The surface of the YjcQ protein covered by this nanobody was largely helical. It brought together residues from near both ends of the target's chain, mixing aliphatic and aromatic side chains with charged ones, mostly lysines.

Target sequence: MSLDTTIFRILKAIDVAYEENNFNFDETLNLKKLGISERRLILMLEQLKEKNYITGISTITSISGHIHIGINNPRLTLEGMDFLENNTTMKKAYKMLKEAKEWVPGM

Starting nanobody sequence: EVQLVESGGGLVQPGRSLTLSCAASGFTFFLFLMGWYRQAPGKQRELVAAIVDEDQEYADSVKGRFTISRDNAKNSIYLQMNSLRPEDTALYYCAARDIDTGQSYWGQGTQVTVSS

Predicted starting complex, target first:
Amino acid sequence: MSLDTTIFRILKAIDVAYEENNFNFDETLNLKKLGISERRLILMLEQLKEKNYITGISTITSISGHIHIGINNPRLTLEGMDFLENNTTMKKAYKMLKEAKEWVPGM
Amino acid sequence: EVQLVESGGGLVQPGRSLTLSCAASGFTFFLFLMGWYRQAPGKQRELVAAIVDEDQEYADSVKGRFTISRDNAKNSIYLQMNSLRPEDTALYYCAARDIDTGQSYWGQGTQVTVSS
């Protein structure tokens, strides 16, 4: 799974959970469904927060190396919403959608 | 394993309505372009409607009469077919395309017959 697709899925999952008011960290950001390790997910959340794409989620690594997740109404910022609208995954999706009329299965 | 199961086909009179359903399993529904294709005897399979995220595309021949919709909670798409015409008679297939790889998956089809 590409980096753009993984970022898109994380942001979209947070946005959907916010709209439905049902955020649950392990279910919303499910490692098996995302196809990434916990370590990778934590890194990506830290980067998305630093880039101001998300808010309401914090990750804190203790001195012992344990990771703590703070939840306070997770949601996208305007920058995160803009990323969803313009990410490579959505561009591929639009291209496939427009091509659906022209694509004819061989047999 | 990706599986698509269509239902809702049948015999209807011209001018009537019919709703097709497609239940999907074996993949994350969000990452796929979903759609309906149809094939009449002696013709090539053609697009009827497709959906990804909030965006939809329709064949010109069905615009204004057919509506595609999606229910993420049920991992399903639907095709509402209004004002049916004899020319809509075909085997209707549910299809999914992986946005990343372009891989396509197809259901077995459900027959729609519009006849007096």

Every structure and binding outcome here was a computed prediction, not a measurement. Residues were numbered sequentially along each chain, not by an antibody scheme. Each mutant was made from the best binder so far, called the reference, and compared with it. The first reference was the starting nanobody, which could not be placed reliably on the target.

The predicted interaction made by the Phe30Asp and Ile99Asp mutant lost strength against the reference. Hydrophobic side chains in the binding loops CDR1 and CDR3 had given way to carboxylates, which are costly to bury. That may have mattered, but neither design had a dependable pose against which to check the idea.

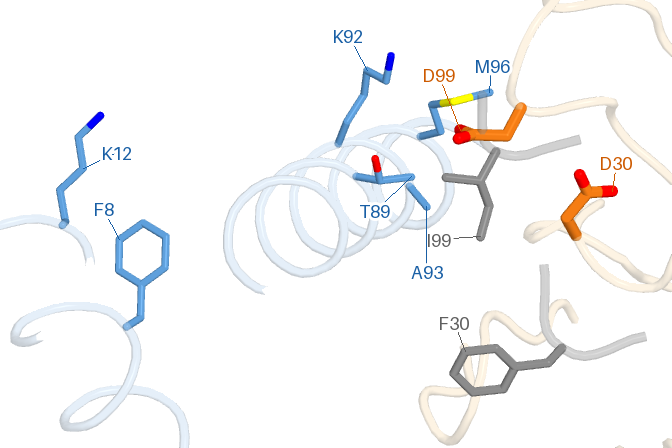
Phe30Asp and Ile99Asp are shown with target Phe8, Lys12, Lys92 and Met96, with old side chains in gray, new ones in orange and target residues in blue. In every panel, a dashed line is a polar contact in that particular model; the text counts only contacts that most of the models share.

Carrying Gln56Tyr and Glu57Tyr, the binder was expected to attach less firmly. Tyrosine is common in antibody interfaces, but these adjacent rings in CDR2 left the binder without a settled position, so no contacts could explain the loss.

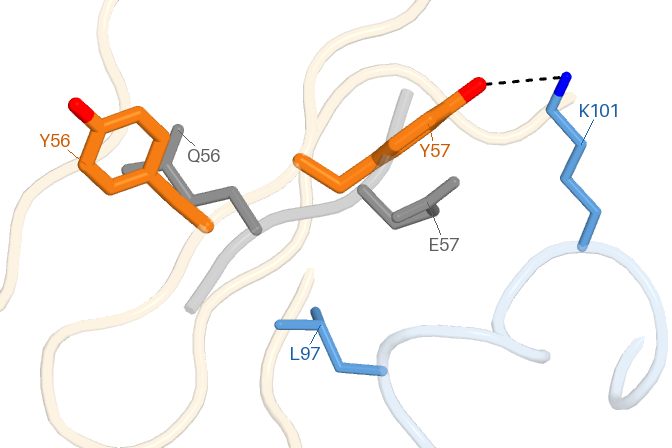
Gln56Tyr and Glu57Tyr are shown with target Leu97 and Lys101.

Modelled binding strength for the Asp55Thr and Glu57Leu mutant seemed level with the reference. Removing these negative charges from CDR2 did not establish a reliable pose, and the starting sequence was retained.

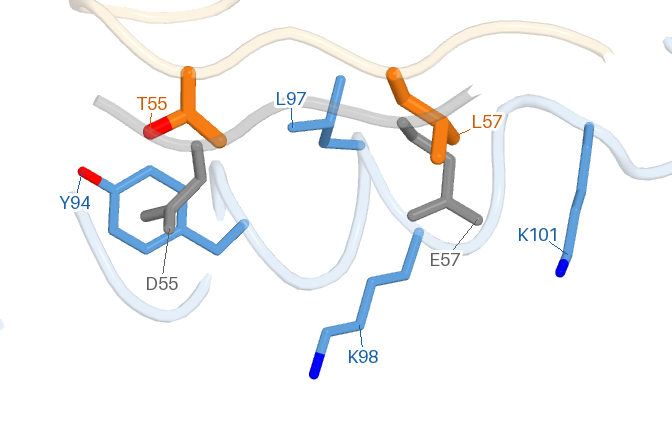
Asp55Thr and Glu57Leu appear with target Tyr94, Leu97, Lys98 and Lys101.

Val52Phe with Glu54Arg gave a large gain in predicted affinity and became the reference. The binder now had a defined pose, in which Phe52 of CDR2 packed against target Phe8, Met90, Ala93 and Tyr94. A broad, nonpolar ring suits such a cluster and probably filled space that valine could not. The binder's Arg54 made no lasting target contact. The structure therefore pointed to the phenylalanine, although its effect was not separated from that of the charge reversal.

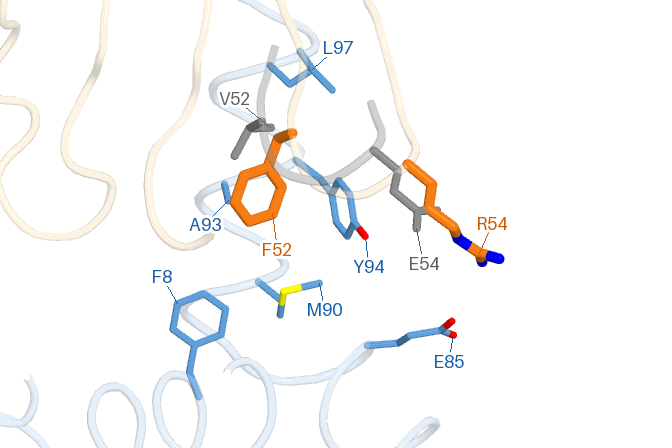
Val52Phe and Glu54Arg are shown with target Phe8, Glu85, Met90, Ala93 and Tyr94.

The model suggested that Leu33Ile with Gln56Met left recognition of the target about the same. In CDR1, Ile33 kept leucine's contacts with target Met96 and Leu97 and added Ala93, while Met56 in CDR2 only grazed target Leu97, as glutamine had. Packing elsewhere was both gained and lost, apparently to no net advantage, and the pair was not kept.

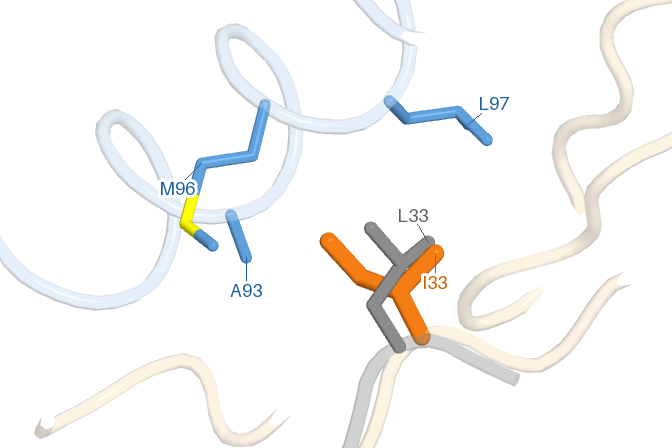
Leu33Ile is shown with target Ala93, Met96 and Leu97.

With Thr28Ser and Asp55Ala, the nanobody was predicted to bind more readily, and this mutant became the reference. Binder position 28 in CDR1 still only brushed target Lys33, and position 55 still lay against target Tyr94. Elsewhere, binder Asn72 gained packing with target Glu20, and binder Ile99 with target Thr89. A methyl group may have suited the tyrosine ring better than a carboxylate, but neither mutation was tested alone.

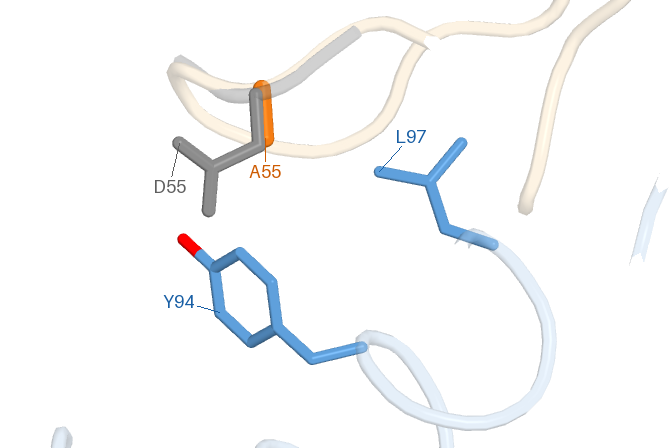
Asp55Ala appears with target Tyr94 and Leu97.

The computed interaction of the Asp100Ile mutant was weaker than that of the reference. Asp100 in CDR3 had formed a hydrogen bond with target Thr5. Isoleucine packed against target Thr5 and Arg9 and kept the backbone hydrogen bond to target Lys92, but its side chain could not replace the polar link, a likely cause of the loss. Binder Asp53 also came close to the like charge of target Glu85.

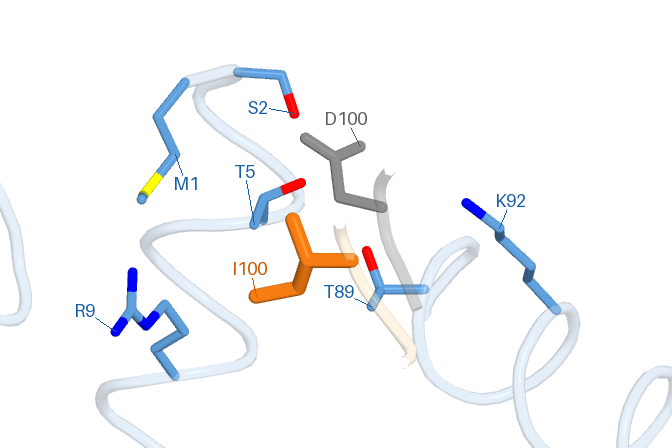
Asp100Ile is shown with target Thr5, Arg9, Thr89 and Lys92.

Carrying Ile51Val and Gln56Asn, the binder was expected to hold the target less firmly. Both CDR2 side chains became shorter, and both positions barely reached target Leu97 before or after. The contacts did not explain the decline.

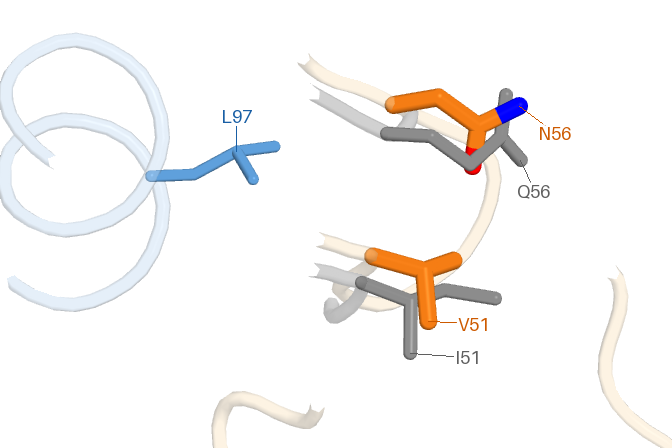
Ile51Val and Gln56Asn are shown with target Leu97.

Predicted binding strength for the Phe30Gln and Leu33Trp mutant was far lower than for the reference. Binder Phe30 had covered target Lys12, Ala13 and Val16, whereas glutamine only skimmed Val16. Binder Trp33 reached beyond target Met96 and Leu97 to Ala100 and Trp103, while binder Phe52 lost target Phe8 and binder Arg45 lost target Pro105. The missing ring at one position or the added bulk at the other could have been responsible.

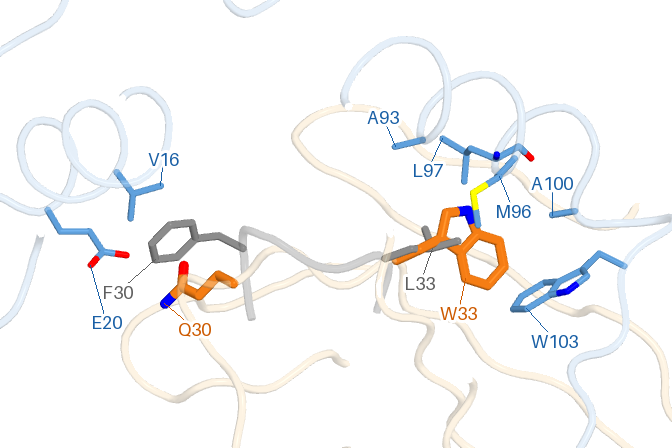
Phe30Gln and Leu33Trp appear with target Val16, Met96, Leu97, Ala100 and Trp103.

Ile99Tyr brought a loss of predicted affinity. Isoleucine in CDR3 had nestled against target Thr89, Lys92, Ala93 and Met96, with a backbone hydrogen bond to Lys92. Tyrosine reached target Phe8 but gave up both the packing and the bond at Lys92, and neighboring binder Asp100 lost its backbone bond there too. The larger ring seemed to shift the loop away from this part of the helix.

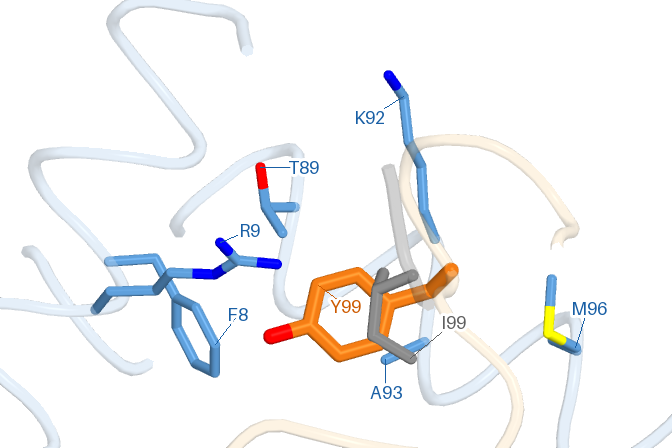
Ile99Tyr is shown with target Phe8, Thr89, Lys92, Ala93 and Met96.

The model suggested that Ile99Val hindered recognition of the target. Valine preserved the backbone bond and the packing against target Lys92, Ala93 and Met96, but no longer reached Thr89. A new salt bridge between binder Glu57 and target Lys98 evidently did not compensate. Together with the tyrosine result, this implied a site closely matched to the size of isoleucine.

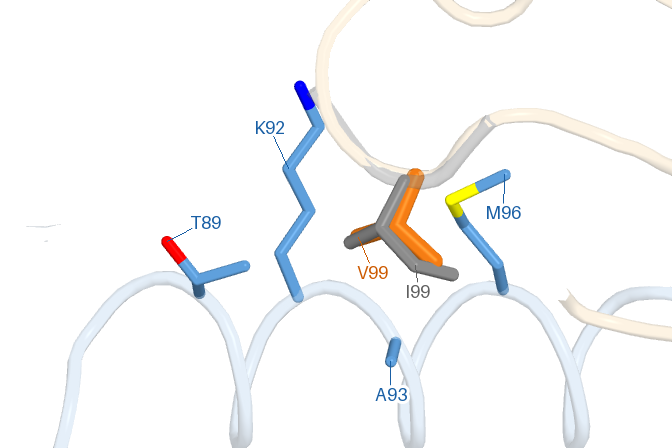
Ile99Val is shown with target Thr89, Lys92, Ala93 and Met96.

With Arg97Asn and Asp98Trp in CDR3, the nanobody was predicted to bind far less readily. The long side chain of binder Arg97 had lain against target Met96 and Trp103, whereas asparagine met Pro105 instead. Binder Trp98 packed against target Arg9, which aspartate had scarcely touched. Although new contacts formed elsewhere, framework Tyr37 and Arg45 lost target Trp103 and Pro105, respectively, suggesting a poorer fit around the target's C-terminal loop.

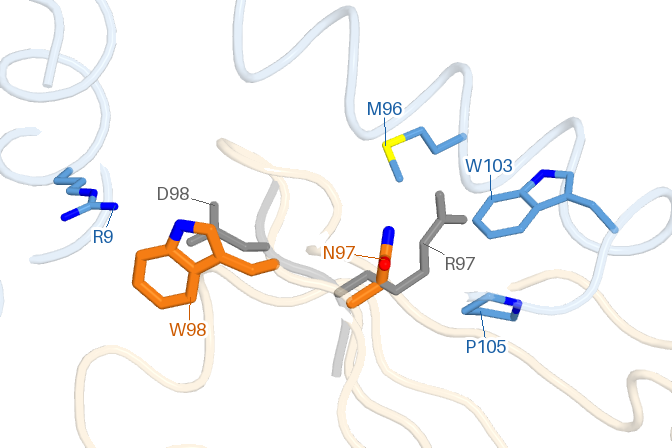
Arg97Asn and Asp98Trp appear with target Arg9, Met96, Trp103 and Pro105.

The modelled interaction made by the Asp100Phe mutant lost strength against the reference. The ring spread over target Thr5, Phe8, Arg9 and Thr89, but the hydrogen bond to Thr5 disappeared, and binder Ile99 lost its packing and backbone bond with target Lys92. As with isoleucine at this position, extra nonpolar contact seemed a poor exchange for aspartate's polar interaction.

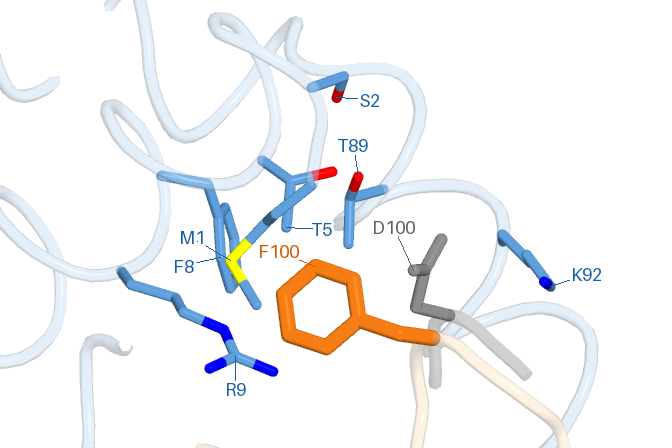
Asp100Phe is shown with target Thr5, Phe8, Arg9, Thr89 and Lys92.

Carrying Phe30Val and Arg97Ile, the binder was expected to attach much less firmly. Valine retained only target Val16 from the patch that phenylalanine had covered. Isoleucine, like asparagine before it, traded target Met96 and Trp103 for Pro105, and the same framework contacts were lost. Both replacements were hydrophobic, so reach and shape probably mattered, though their separate costs were unknown.

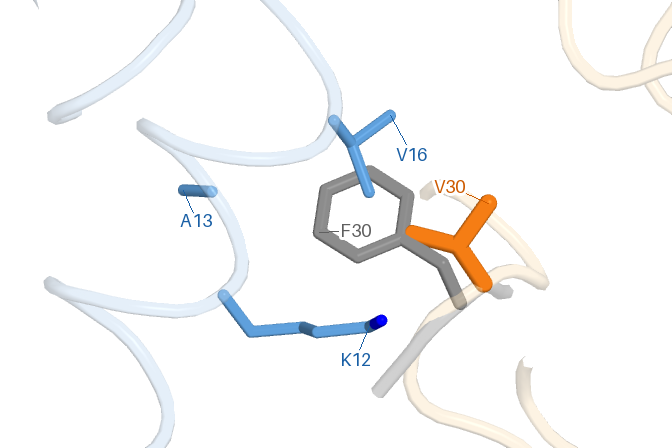
Phe30Val is shown with target Lys12, Ala13 and Val16.

Computed binding strength for the Phe30Ile and Gly102Glu mutant seemed lower than for the reference. In CDR3, where glycine had made no steady contact, glutamate packed against target Lys92 and Met96 and formed a salt bridge with the lysine. Binder Ile30, however, touched only target Val16. The lost aromatic coverage plausibly outweighed anything the new ion pair offered.

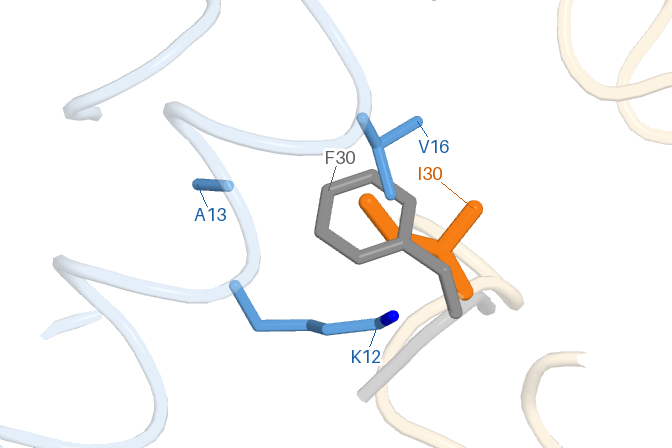
Phe30Ile appears with target Lys12, Ala13 and Val16.

Asp98Pro with Asp100Thr lowered the predicted affinity. Binder position 98 remained at the margin of the interface. Binder Thr100 still rested against target Thr5 but, despite its hydroxyl, kept neither the hydrogen bond to that residue nor the backbone bond to target Lys92. These losses may explain the result, although proline could also have constrained CDR3 unfavorably.

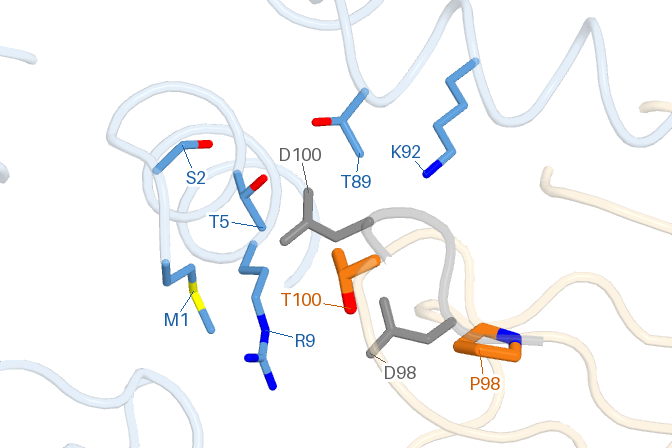
Asp98Pro and Asp100Thr are shown with target Thr5, Arg9, Thr89 and Lys92.

The model suggested that Phe30Ile with Asp53Gly greatly hindered recognition, and the binder could no longer be placed with confidence. In the reference, Asp53 of CDR2 had formed a salt bridge with target Lys12 and had both hydrogen-bonded to and packed against target Tyr94. Glycine has no side chain for these roles. Because the earlier Phe30Ile mutant had kept its pose, removing the aspartate probably added to the damage, though that comparison was clouded by the accompanying Gly102Glu.

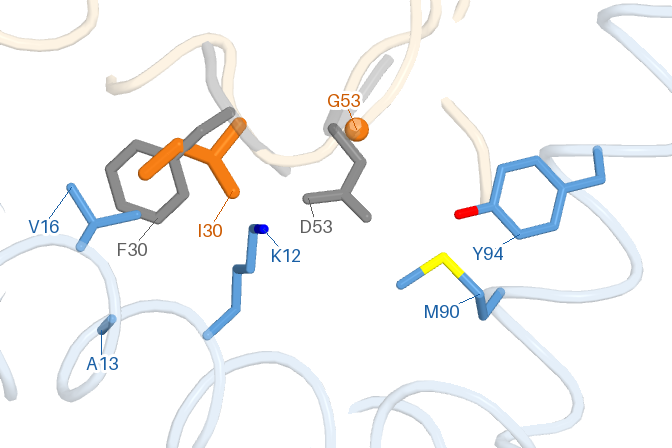
Phe30Ile and Asp53Gly are shown with target Lys12, Ala13, Val16, Met90 and Tyr94.

With Arg97Met and Asp100Ala, the nanobody was predicted to bind far less readily. Methionine preserved arginine's packing against target Met96 and Trp103, yet binder Tyr37 and Arg45 again lost target Trp103 and Pro105. Alanine gave up the hydrogen bonds to target Thr5 and Lys92. Arginine may thus have supplied more than a long nonpolar stem, but either mutation could have driven the decline.

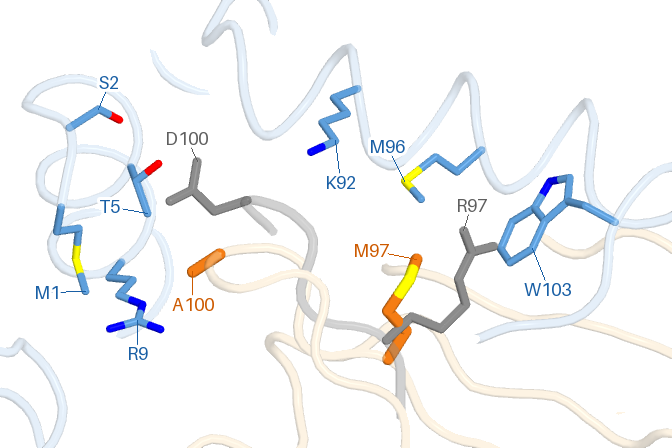
Arg97Met and Asp100Ala appear with target Thr5, Lys92, Met96 and Trp103.

The predicted interaction made by the Leu31Phe mutant gained greatly in strength over the reference, and the mutation was kept. Leucine in CDR1 had packed against target Phe8, Arg9 and Lys12. Phenylalanine retained target Phe8 and Arg9 and extended to Ala13 and Leu34, while both it and binder Phe30 ceased to pack against target Lys12. The gain belonged to this single mutation, most likely because the larger ring reached nonpolar surface that leucine had left uncovered.

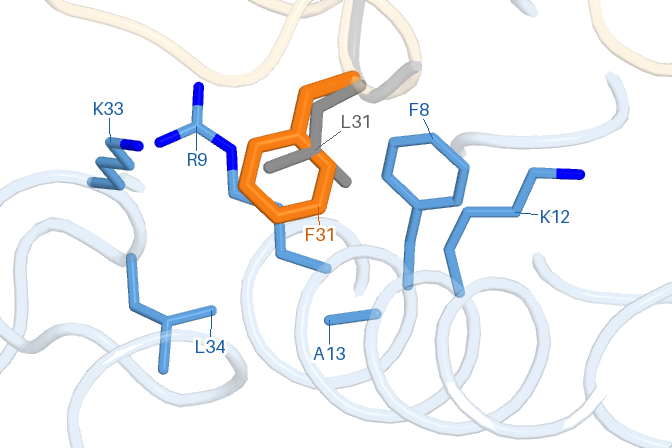
Leu31Phe is shown with target Phe8, Arg9, Lys12, Ala13 and Leu34.

This mutant was the best design overall, with a confidently modelled interface and far stronger predicted binding than the start. It carried Thr28Ser, Leu31Phe, Val52Phe, Glu54Arg and Asp55Ala.

Final nanobody sequence: EVQLVESGGGLVQPGRSLTLSCAASGFSFFFFLMGWYRQAPGKQRELVAAIFDRAQEYADSVKGRFTISRDNAKNSIYLQMNSLRPEDTALYYCAARDIDTGQSYWGQGTQVTVSS

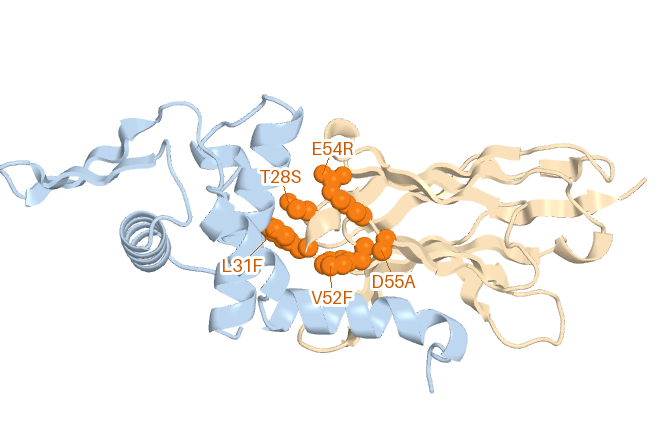
The final complex is shown with the target in pale blue, the binder in pale orange and the side chains that differ from the start as orange spheres.

The predictions favored a binder that laid aromatic rings on the target's helices: Phe30 on target Ala13 and Val16, Phe31 between target Phe8 and Leu34, and Phe52 among target Phe8, Met90, Ala93 and Tyr94. Beside these, they favored medium-sized aliphatic side chains, with leucine or isoleucine at binder position 33 and isoleucine at 99. The preferred polar anchors were binder Asp53, paired with target Lys12 and Tyr94, and binder Asp100, bonded to target Thr5, with the CDR3 backbone held at target Lys92. Binder Arg97 and framework Tyr37, Arg45 and Trp106 enclosed the target loop bearing Trp103 and Pro105, while framework Leu47 and Asp60 met target Lys101, although these framework positions were never varied.

The predictions disfavored exchanging binder Asp100 for a hydrophobic residue and making binder Ile99 either larger or smaller. Every mutant that replaced binder Phe30, Asp53 or Arg97 also fared worse, though always in the company of a second mutation. Added bulk was favored where it reached nonpolar target surface and left the polar anchors intact, and disfavored where its new contacts came at the expense of those hydrogen bonds.